The target was the plasmid stabilization protein from Rhodospirillales.

Target sequence: MKQLSAMPRADATRLLDRLEEIALAPEVQHPNVLPLVGTPGSFRVRQGDWRAVFSIEEGDVVVERVAHRREVYR

Starting nanobody, numbered sequentially along the chain: DVQLVESGGGLVQPGGSLRLSCAASGRTFSLFAMGWFRQAPGKEREFIGAISPKGKIKYYALSEKGRFTISRDNSKNTLYLQMNSLRPEDTAVYYCAAGEDGFEFSPGGYDYWGQGTLVTVSS

Predicted complex (target, then binder):
Amino acid sequence: MKQLSAMPRADATRLLDRLEEIALAPEVQHPNVLPLVGTPGSFRVRQGDWRAVFSIEEGDVVVERVAHRREVYR
Amino acid sequence: DVQLVESGGGLVQPGGSLRLSCAASGRTFSLFAMGWFRQAPGKEREFIGAISPKGKIKYYALSEKGRFTISRDNSKNTLYLQMNSLRPEDTAVYYCAAGEDGFEFSPGGYDYWGQGTLVTVSS
């Protein structure tokens, strides 16, 4: 799977810093973080051109996938 | 520098479980992001998952789909991989790795590697 390993290092660092902020205060509303529709307990976050889907498990952020906007859903 | 030693490998039947450990020494363990990789004979080294220095952010290769759990105990300088529901295709040498620059996702982002521990899944 070509998830986080496909990211430029600087983009990966910014995304990880954002995820750490979320993990430190998971109960606080964070900008650009939304619940994932149809998947209880999962969230999505946008950081620049990248989106990550994650869940919070026992206080830890578990990243489930990362996608670039150009690999894009339709 | 940091030295990493894996342990816990062995022969296990399909459907079984193993917990691998990676003991770190030499430098402050809690400064490193840690990763688990594996390499089957004749194949490229494959990423399994990674965990941030504080242990709060975890990431797993999609192929593992909830069978493997990464954890760390910074007070014991030890990284763990709990492997459940093992299959013959999980047979490989398993490596732990440490990265100085925080959380890394590719083999090129890890600076220190253990020697590996062999896991064989066979009936």
């Amino acid at each position: 799977m070509k998830q986080l390993s496909a990211m430029p290092r600087a983009d990966a660092t910014r995304l990880l810093d954002r995820l750490e902020e979320i993990a430190l205060a998971p109960e606080v509303q964070h900008p650009n973080v939304l619940p994932l529709v149809g998947t209880p307990g999962s969230f999505r976050v946008r950081q620049g051109d990248w989106r990550a889907v994650f869940s919070i498990e026992e206080g830890d952020v578990v990243v489930e996938r990362v996608a670039h906007r150009r690999e894009v859903y339709r | 520098d940091v030295q990493l030693v894996e342990s816990g490998g062995g022969l296990v039947q399909p459907g079984g479980s193993l917990r691998l450990s990676c003991a770190a020494s030499g430098r402050t363990f809690s400064l490193f992001a840690m990763g688990w990789f594996r390499q089957a004979p004749g194949k490229e080294r494959e990423f399994i998952g990674a965990i941030s220095p504080k242990g709060k952010i975890k990431y797993y290769a999609l192929s593992e789909k909830g069978r493997f759990t990464i954890s760390r105990d910074n007070s014991k300088n030890t990284l763990y991989l709990q492997m459940n529901s093992l299959r013959p295709e999980d047979t490989a040498v398993y490596y732990c790795a440490a990265g100085e620059d925080g959380f890394e996702f590719s083999p090129g982002g890890y600076d220190y590697w253990g020697q590996g521990t062999l896991v064989t899944v066979s009936s």

All structures and binding outcomes described here were predicted by computation, and none came from an experiment.

## Variant 1: K58V and F105I

Predicted affinity decreased when K58V and F105I were made in the starting design, which remained the reference. In CDR2, Lys58 had formed a salt bridge with target Asp60 and backbone hydrogen bonds with target Val61 and Val63. In CDR3, Phe105 had rested against target Leu4 and Leu16. The variant could not be placed reliably on the target, so the lost charge and lost aromatic ring were only possible causes.

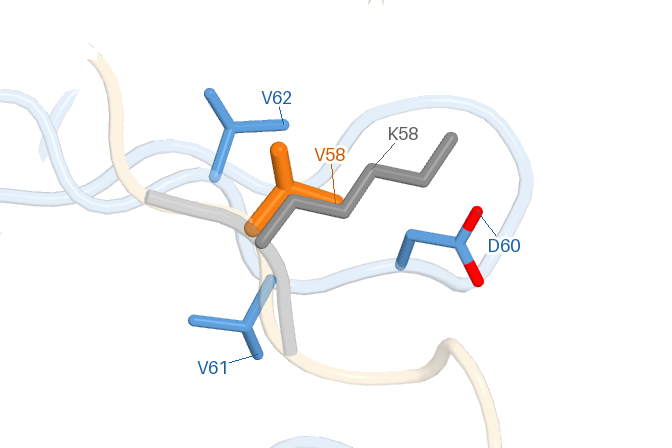
K58V near target Asp60, Val61 and Val62, with the old side chain in gray, the new one in orange and target residues in blue. Throughout, dashed lines are the polar contacts of just the one model drawn; only those that persist from model to model count as bonds in the text.

## Variant 2: I57V and D101K

Together, I57V and D101K increased predicted affinity, and this variant became the reference. Binder Val57 kept isoleucine's contacts with target Leu19 and Glu20 and added Leu16 and Val61, suggesting a good fit between the target's helix and strand. Binder Lys101 only grazed target Thr13, giving up aspartate's salt bridge to target Arg9. Target Glu20 also gained hydrogen bonds from binder Ser52 and the Lys54 backbone. Neither mutation could be credited alone.

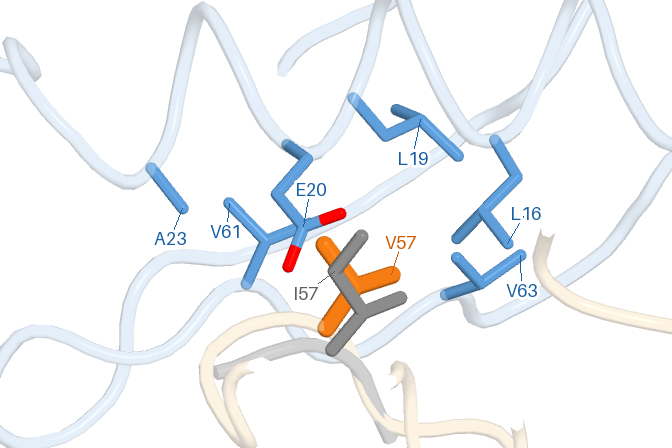
I57V among target Leu16, Leu19, Glu20 and Val61.

## Variant 3: S52M

S52M left predicted affinity about the same and was not kept. This CDR2 position exchanged a hydrogen bond to target Glu20 for nonpolar contact with target Leu16, and the two effects may have cancelled.

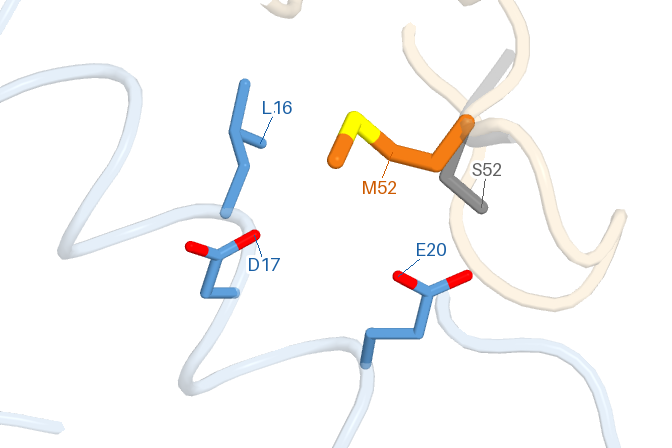
S52M beside target Leu16, Asp17 and Glu20.

## Variant 4: S52I and K56R

With S52I and K56R, predicted affinity hardly moved, so the reference stood. Binder Ile52 lay against target Glu20 without serine's hydrogen bond. Binder Arg56 kept the backbone pairing with target Val61 but met target Glu20 and Leu24, whereas lysine had bonded to Asp60 and the Gly59 backbone.

The nanobody shifted, and its Lys54 lost the backbone hydrogen bond to target Glu20. Its Lys58 gained a salt bridge to target Glu57 and contact with Val62, possibly in compensation.

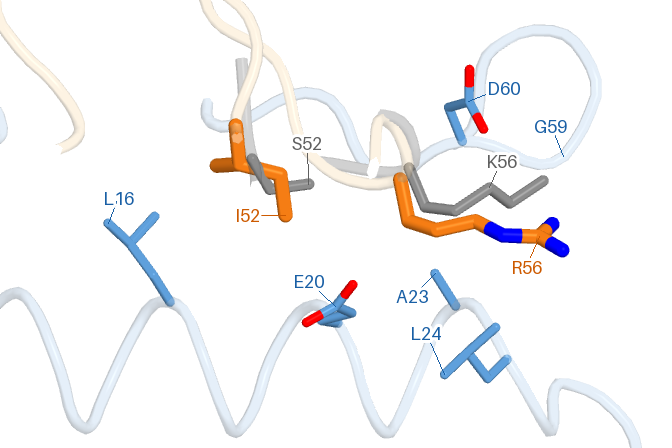
S52I and K56R with target Leu16, Glu20, Leu24, Gly59 and Asp60.

## Variant 5: G102S

No appreciable change in predicted affinity followed G102S, which was set aside. In CDR3, Gly102 had brushed target Thr13 and Leu16, and serine made similarly faint contact with target Arg9. Binder Phe105 came away from target Leu4 at no evident cost.

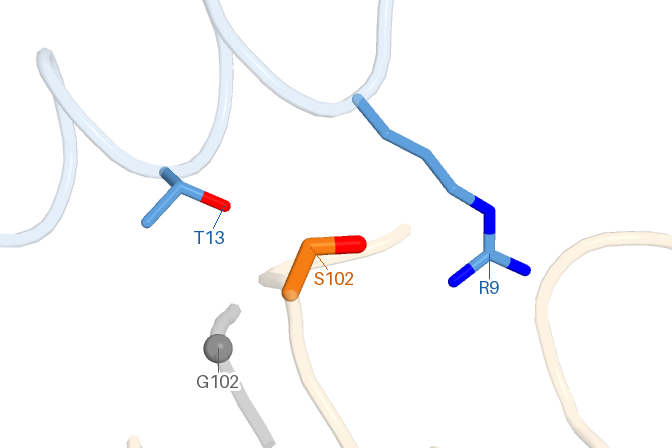
G102S near target Arg9 and Thr13, with the old binder overlaid on the new pose.

## Variant 6: G55Y

G55Y decreased predicted affinity and was dropped. Gly55 in CDR2 had lightly touched target Glu20 and Asp60, while tyrosine found no stable partner. Binder Lys54 lost its backbone hydrogen bond to target Glu20, and binder Lys56 its salt bridge to target Asp60, although binder Tyr59 reached target Met1. Glycine may have allowed a loop shape that larger residues adopt less easily.

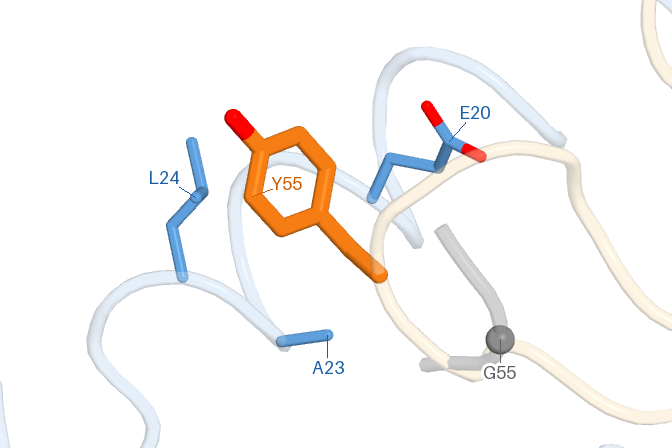
G55Y near target Glu20, Ala23 and Leu24, with the old binder overlaid on the new pose.

## Variant 7: F105V

Predicted affinity held steady with F105V, and the reference was unchanged. The shorter valine lost phenylalanine's contact with target Leu4 and made no lasting replacement. Binder Phe103 moved onto that leucine, which may have covered the loss.

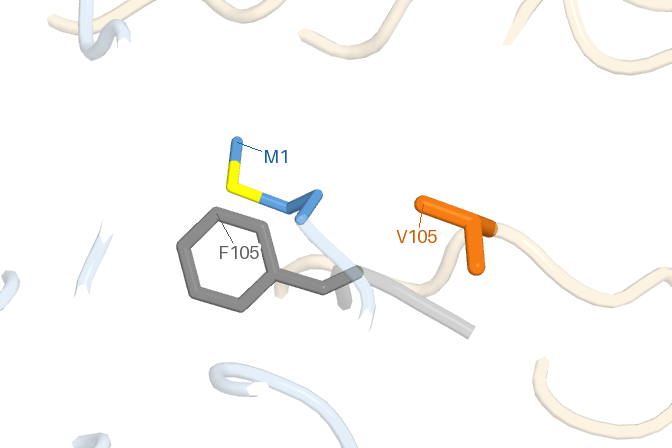
F105V and target Met1, with the old binder superimposed on the new pose.

## Variant 8: K56R and G108L

Combining K56R with G108L made little difference to predicted affinity, and neither was carried forward. Binder Arg56 retained the backbone pairing with target Val61 but traded lysine's bonds to target Gly59 and Asp60 for contact with Ala23 and Leu24. Binder Lys54 again lost its backbone hydrogen bond to target Glu20. CDR3 position 108 made no consistent contact as either residue.

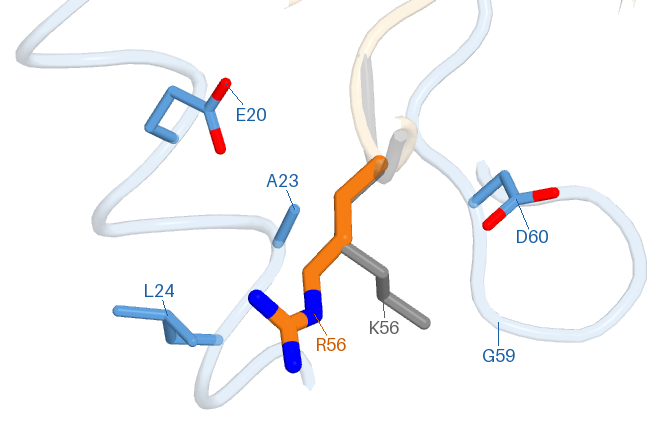
K56R among target Glu20, Ala23, Leu24, Gly59 and Asp60.

## Variant 9: G55N and F105D

The pair G55N and F105D decreased predicted affinity and was discarded. Binder Asn55 only skimmed target Asp60, which lost its salt bridge to binder Lys56. Binder Asp105 hydrogen-bonded to target Ser5, leaving target Leu4 to binder Phe103.

Replacing the glycine or putting a charge at a nonpolar site could each have been responsible. The broken salt bridge seemed an insufficient explanation, since the K56R variants had lost it without a net penalty.

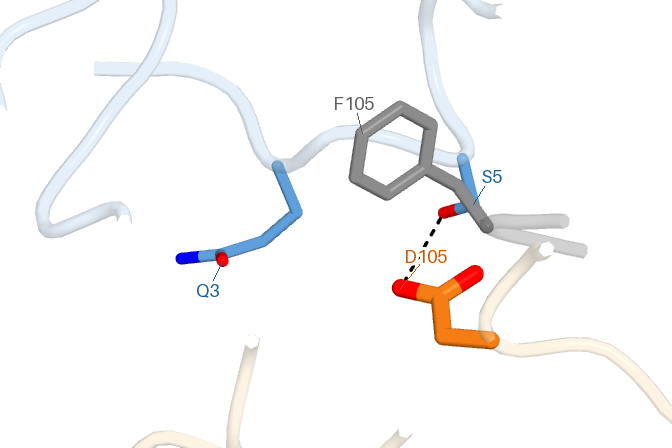
F105D beside target Gln3 and Ser5, with the old binder overlaid on the new pose.

## Variant 10: K54S and F103G

An increase in predicted affinity came with K54S and F103G, and both entered the reference. Binder Ser54 hydrogen-bonded to target Glu20, which lysine had bonded through its backbone. Binder Gly103 gave up phenylalanine's contact with target Leu16 and scarcely reached Arg9.

Meanwhile, binder Lys101 settled against target Leu16 and formed a salt bridge with Asp17, and binder Phe105 met target Val63. Removing the ring may have let CDR3 rearrange, but the two mutations were not tested separately.

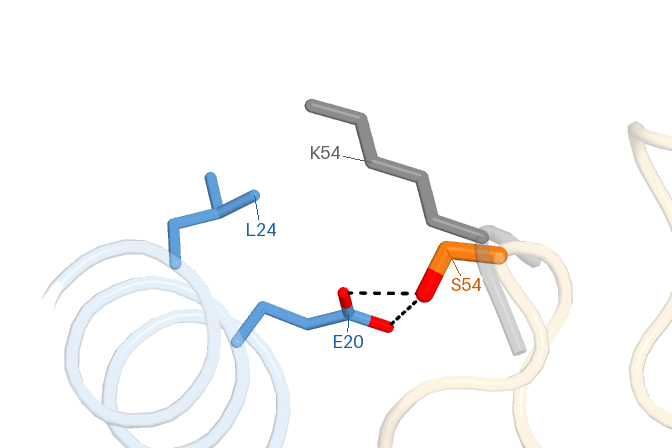
K54S with target Glu20 and Leu24.

## Variant 11: V57A and K101N

Predicted affinity decreased sharply with V57A and K101N, so the reference stayed. Binder Ala57 still touched target Leu19 and Val61 but no longer Leu16 or Glu20. Binder Asn101 merely grazed target Thr13, losing lysine's contact with Leu16 and its salt bridge to Asp17.

Binder Phe105 also left target Val63 and Val66, while binder Ser54 gained a backbone hydrogen bond to target Glu20. Both shorter side chains withdrew from target Leu16, a plausible source of the decrease.

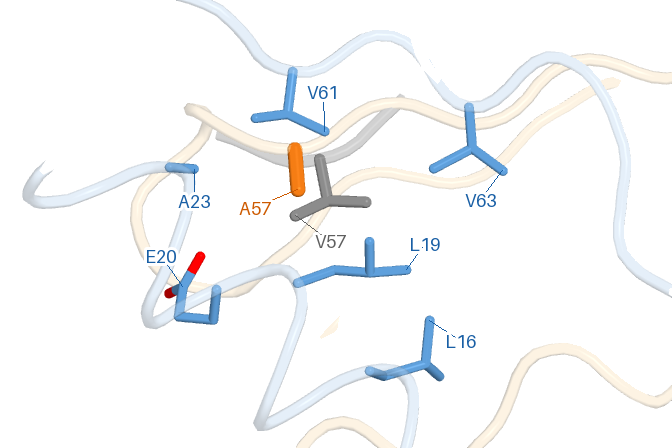
V57A among target Leu16, Leu19, Glu20 and Val61.

## Variant 12: E104F

On its own, E104F increased predicted affinity, giving a new reference. This CDR3 position lay against target Leu16 both before and after, and an aromatic ring probably suited that nonpolar side chain better than a carboxylate did. New hydrogen bonds joined the binder's Gly102 backbone to target Thr13, and binder Ser106 to the backbone of target Leu4. Binder Phe105 lost contact with target Val63.

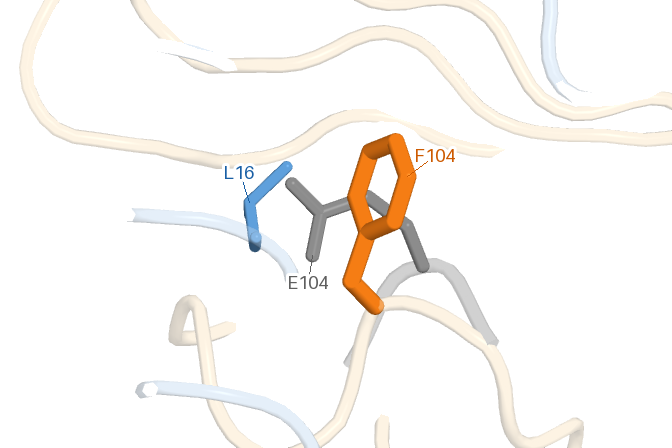
E104F beside target Leu16.

## Variant 13: V57Y and F104M

V57Y and F104M brought a large decrease in predicted affinity and were not retained. Binder Val57 had nestled among target Leu16, Leu19, Glu20 and Val61, and binder Phe104 against Leu16. Tyrosine may have been too bulky for valine's site, but there was no dependable model of the complex to show this or to reveal methionine's role.

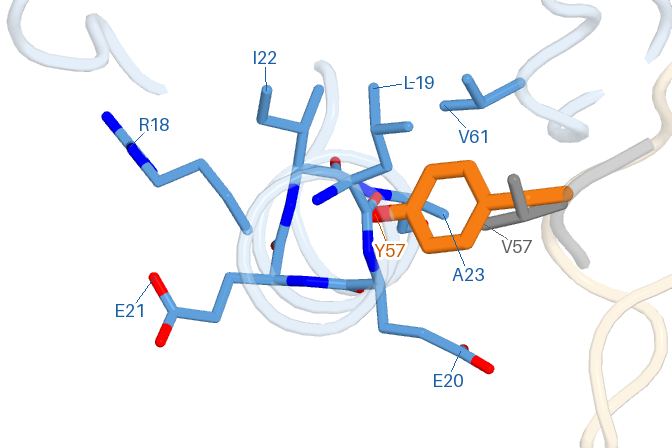
V57Y near target Leu19, Glu20, Ala23 and Val61, with the variant overlaid on the earlier design's pose.

## Variant 14: S52K and S54R

Introducing S52K and S54R greatly decreased predicted affinity, leaving the reference in place. Both binder serines had hydrogen-bonded to target Glu20. Lys52 leaned on that glutamate and formed a salt bridge with target Asp17, while Arg54 found no steady partner.

As the nanobody shifted, its Val57 and Lys101 left target Leu16, and its Glu100 lost a salt bridge to target Arg9. New contacts from binder Lys56 to target Leu24 and from binder Lys58 to target Glu57 and Val62 apparently did not compensate. Fit seemed to matter more here than added positive charge.

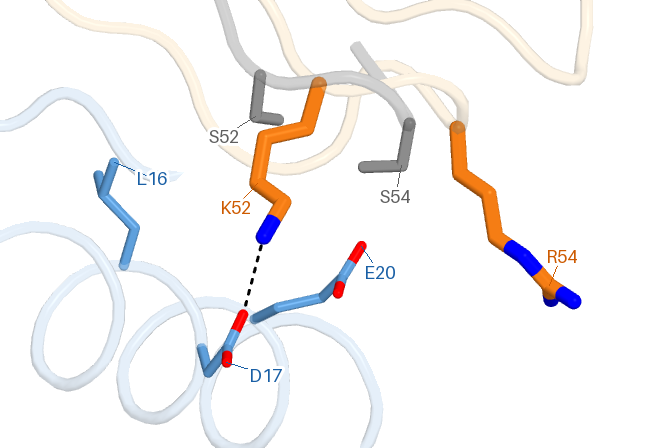
S52K and S54R with target Leu16, Asp17 and Glu20.

## Variant 15: K56R and P107T

Predicted affinity was essentially unchanged by K56R and P107T, and neither was adopted. Binder Arg56 kept the backbone pairing with target Val61 and added contact with Ala23 and Leu24. In CDR3, Thr107 brushed target Met1, whereas proline had made no stable contact. Any gain may have been offset by the lost bonds from binder Glu100 to target Arg9 and from binder Ser106 to target Leu4.

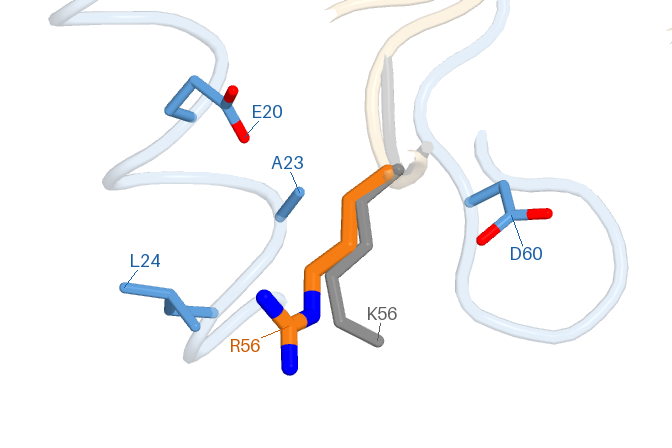
K56R near target Glu20, Ala23, Leu24 and Asp60.

## Variant 16: G102F and G109S

With G102F and G109S, predicted affinity decreased steeply, and both were dropped. Binder Phe102 touched target Leu16 but lacked glycine's backbone hydrogen bond to Thr13. Binder Lys101 lost target Leu16 and Asp17, and binder Glu100 lost its salt bridge to target Arg9. CDR3 position 109 only skimmed that arginine before and after. The ring may have displaced Lys101, although an effect of G109S could not be excluded.

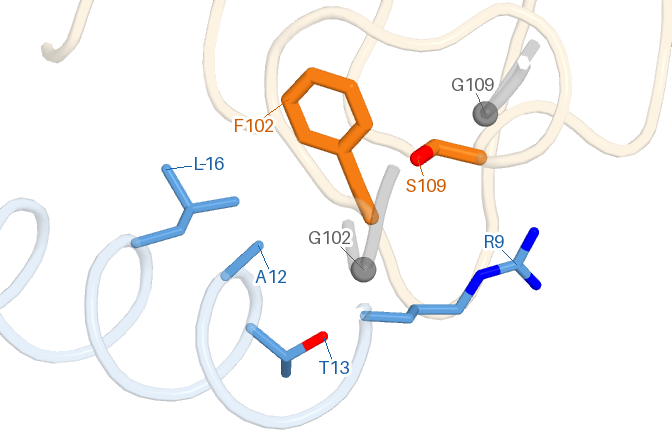
G102F and G109S with target Arg9, Ala12, Thr13 and Leu16.

## Final design and target preferences

Variant 12 was the best overall. It carried K54S, I57V, D101K, F103G and E104F, and its predicted affinity was far above that of the start, with a confidently modelled interface.

Final sequence: DVQLVESGGGLVQPGGSLRLSCAASGRTFSLFAMGWFRQAPGKEREFIGAISPSGKVKYYALSEKGRFTISRDNSKNTLYLQMNSLRPEDTAVYYCAAGEKGGFFSPGGYDYWGQGTLVTVSS

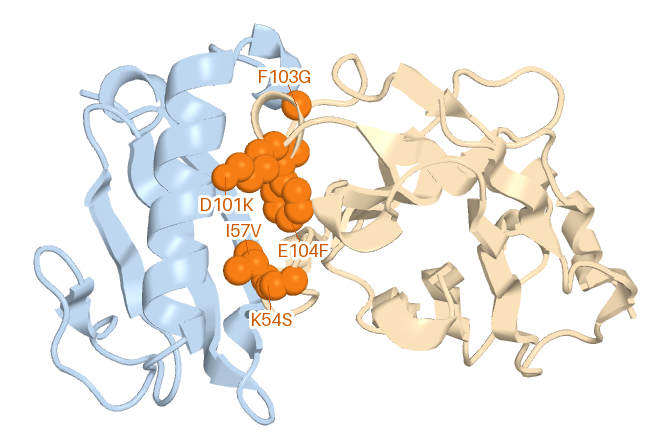
The final complex, with the target in pale blue, the binder in pale orange and side chains that differ from the start as orange spheres.

The predictions favored a binder that engaged both the target's strand and its neighboring helix. Binder positions 56 and 58 paired through their backbones with target Val61 and Val63, with lysine or arginine tolerated at 56. Binder Lys58 added a salt bridge to target Asp60, while binder Tyr59 and framework Tyr60 covered target Val63 and Val62. Along the helix, the best design used a compact valine at binder position 57 and serines at 52 and 54 to bond with target Glu20, though 52 had also tolerated methionine and isoleucine.

In CDR3, the predictions favored Phe104 against target Leu16, alongside a Lys101 that reached both that leucine and target Asp17, with glycines at binder positions 102 and 103. Binder Phe105 sat among target Met7, Ala12, Leu15 and Val66, and binder Glu100 and Ser106 supplied polar links to target Arg9 and Leu4.

The predictions argued against replacing binder Gly55, placing alanine or tyrosine at 57, putting long basic residues at both 52 and 54, or adding a bulky ring at 102. Apart from G55Y, these warnings came from paired mutations, so each applied most firmly to the combination tried.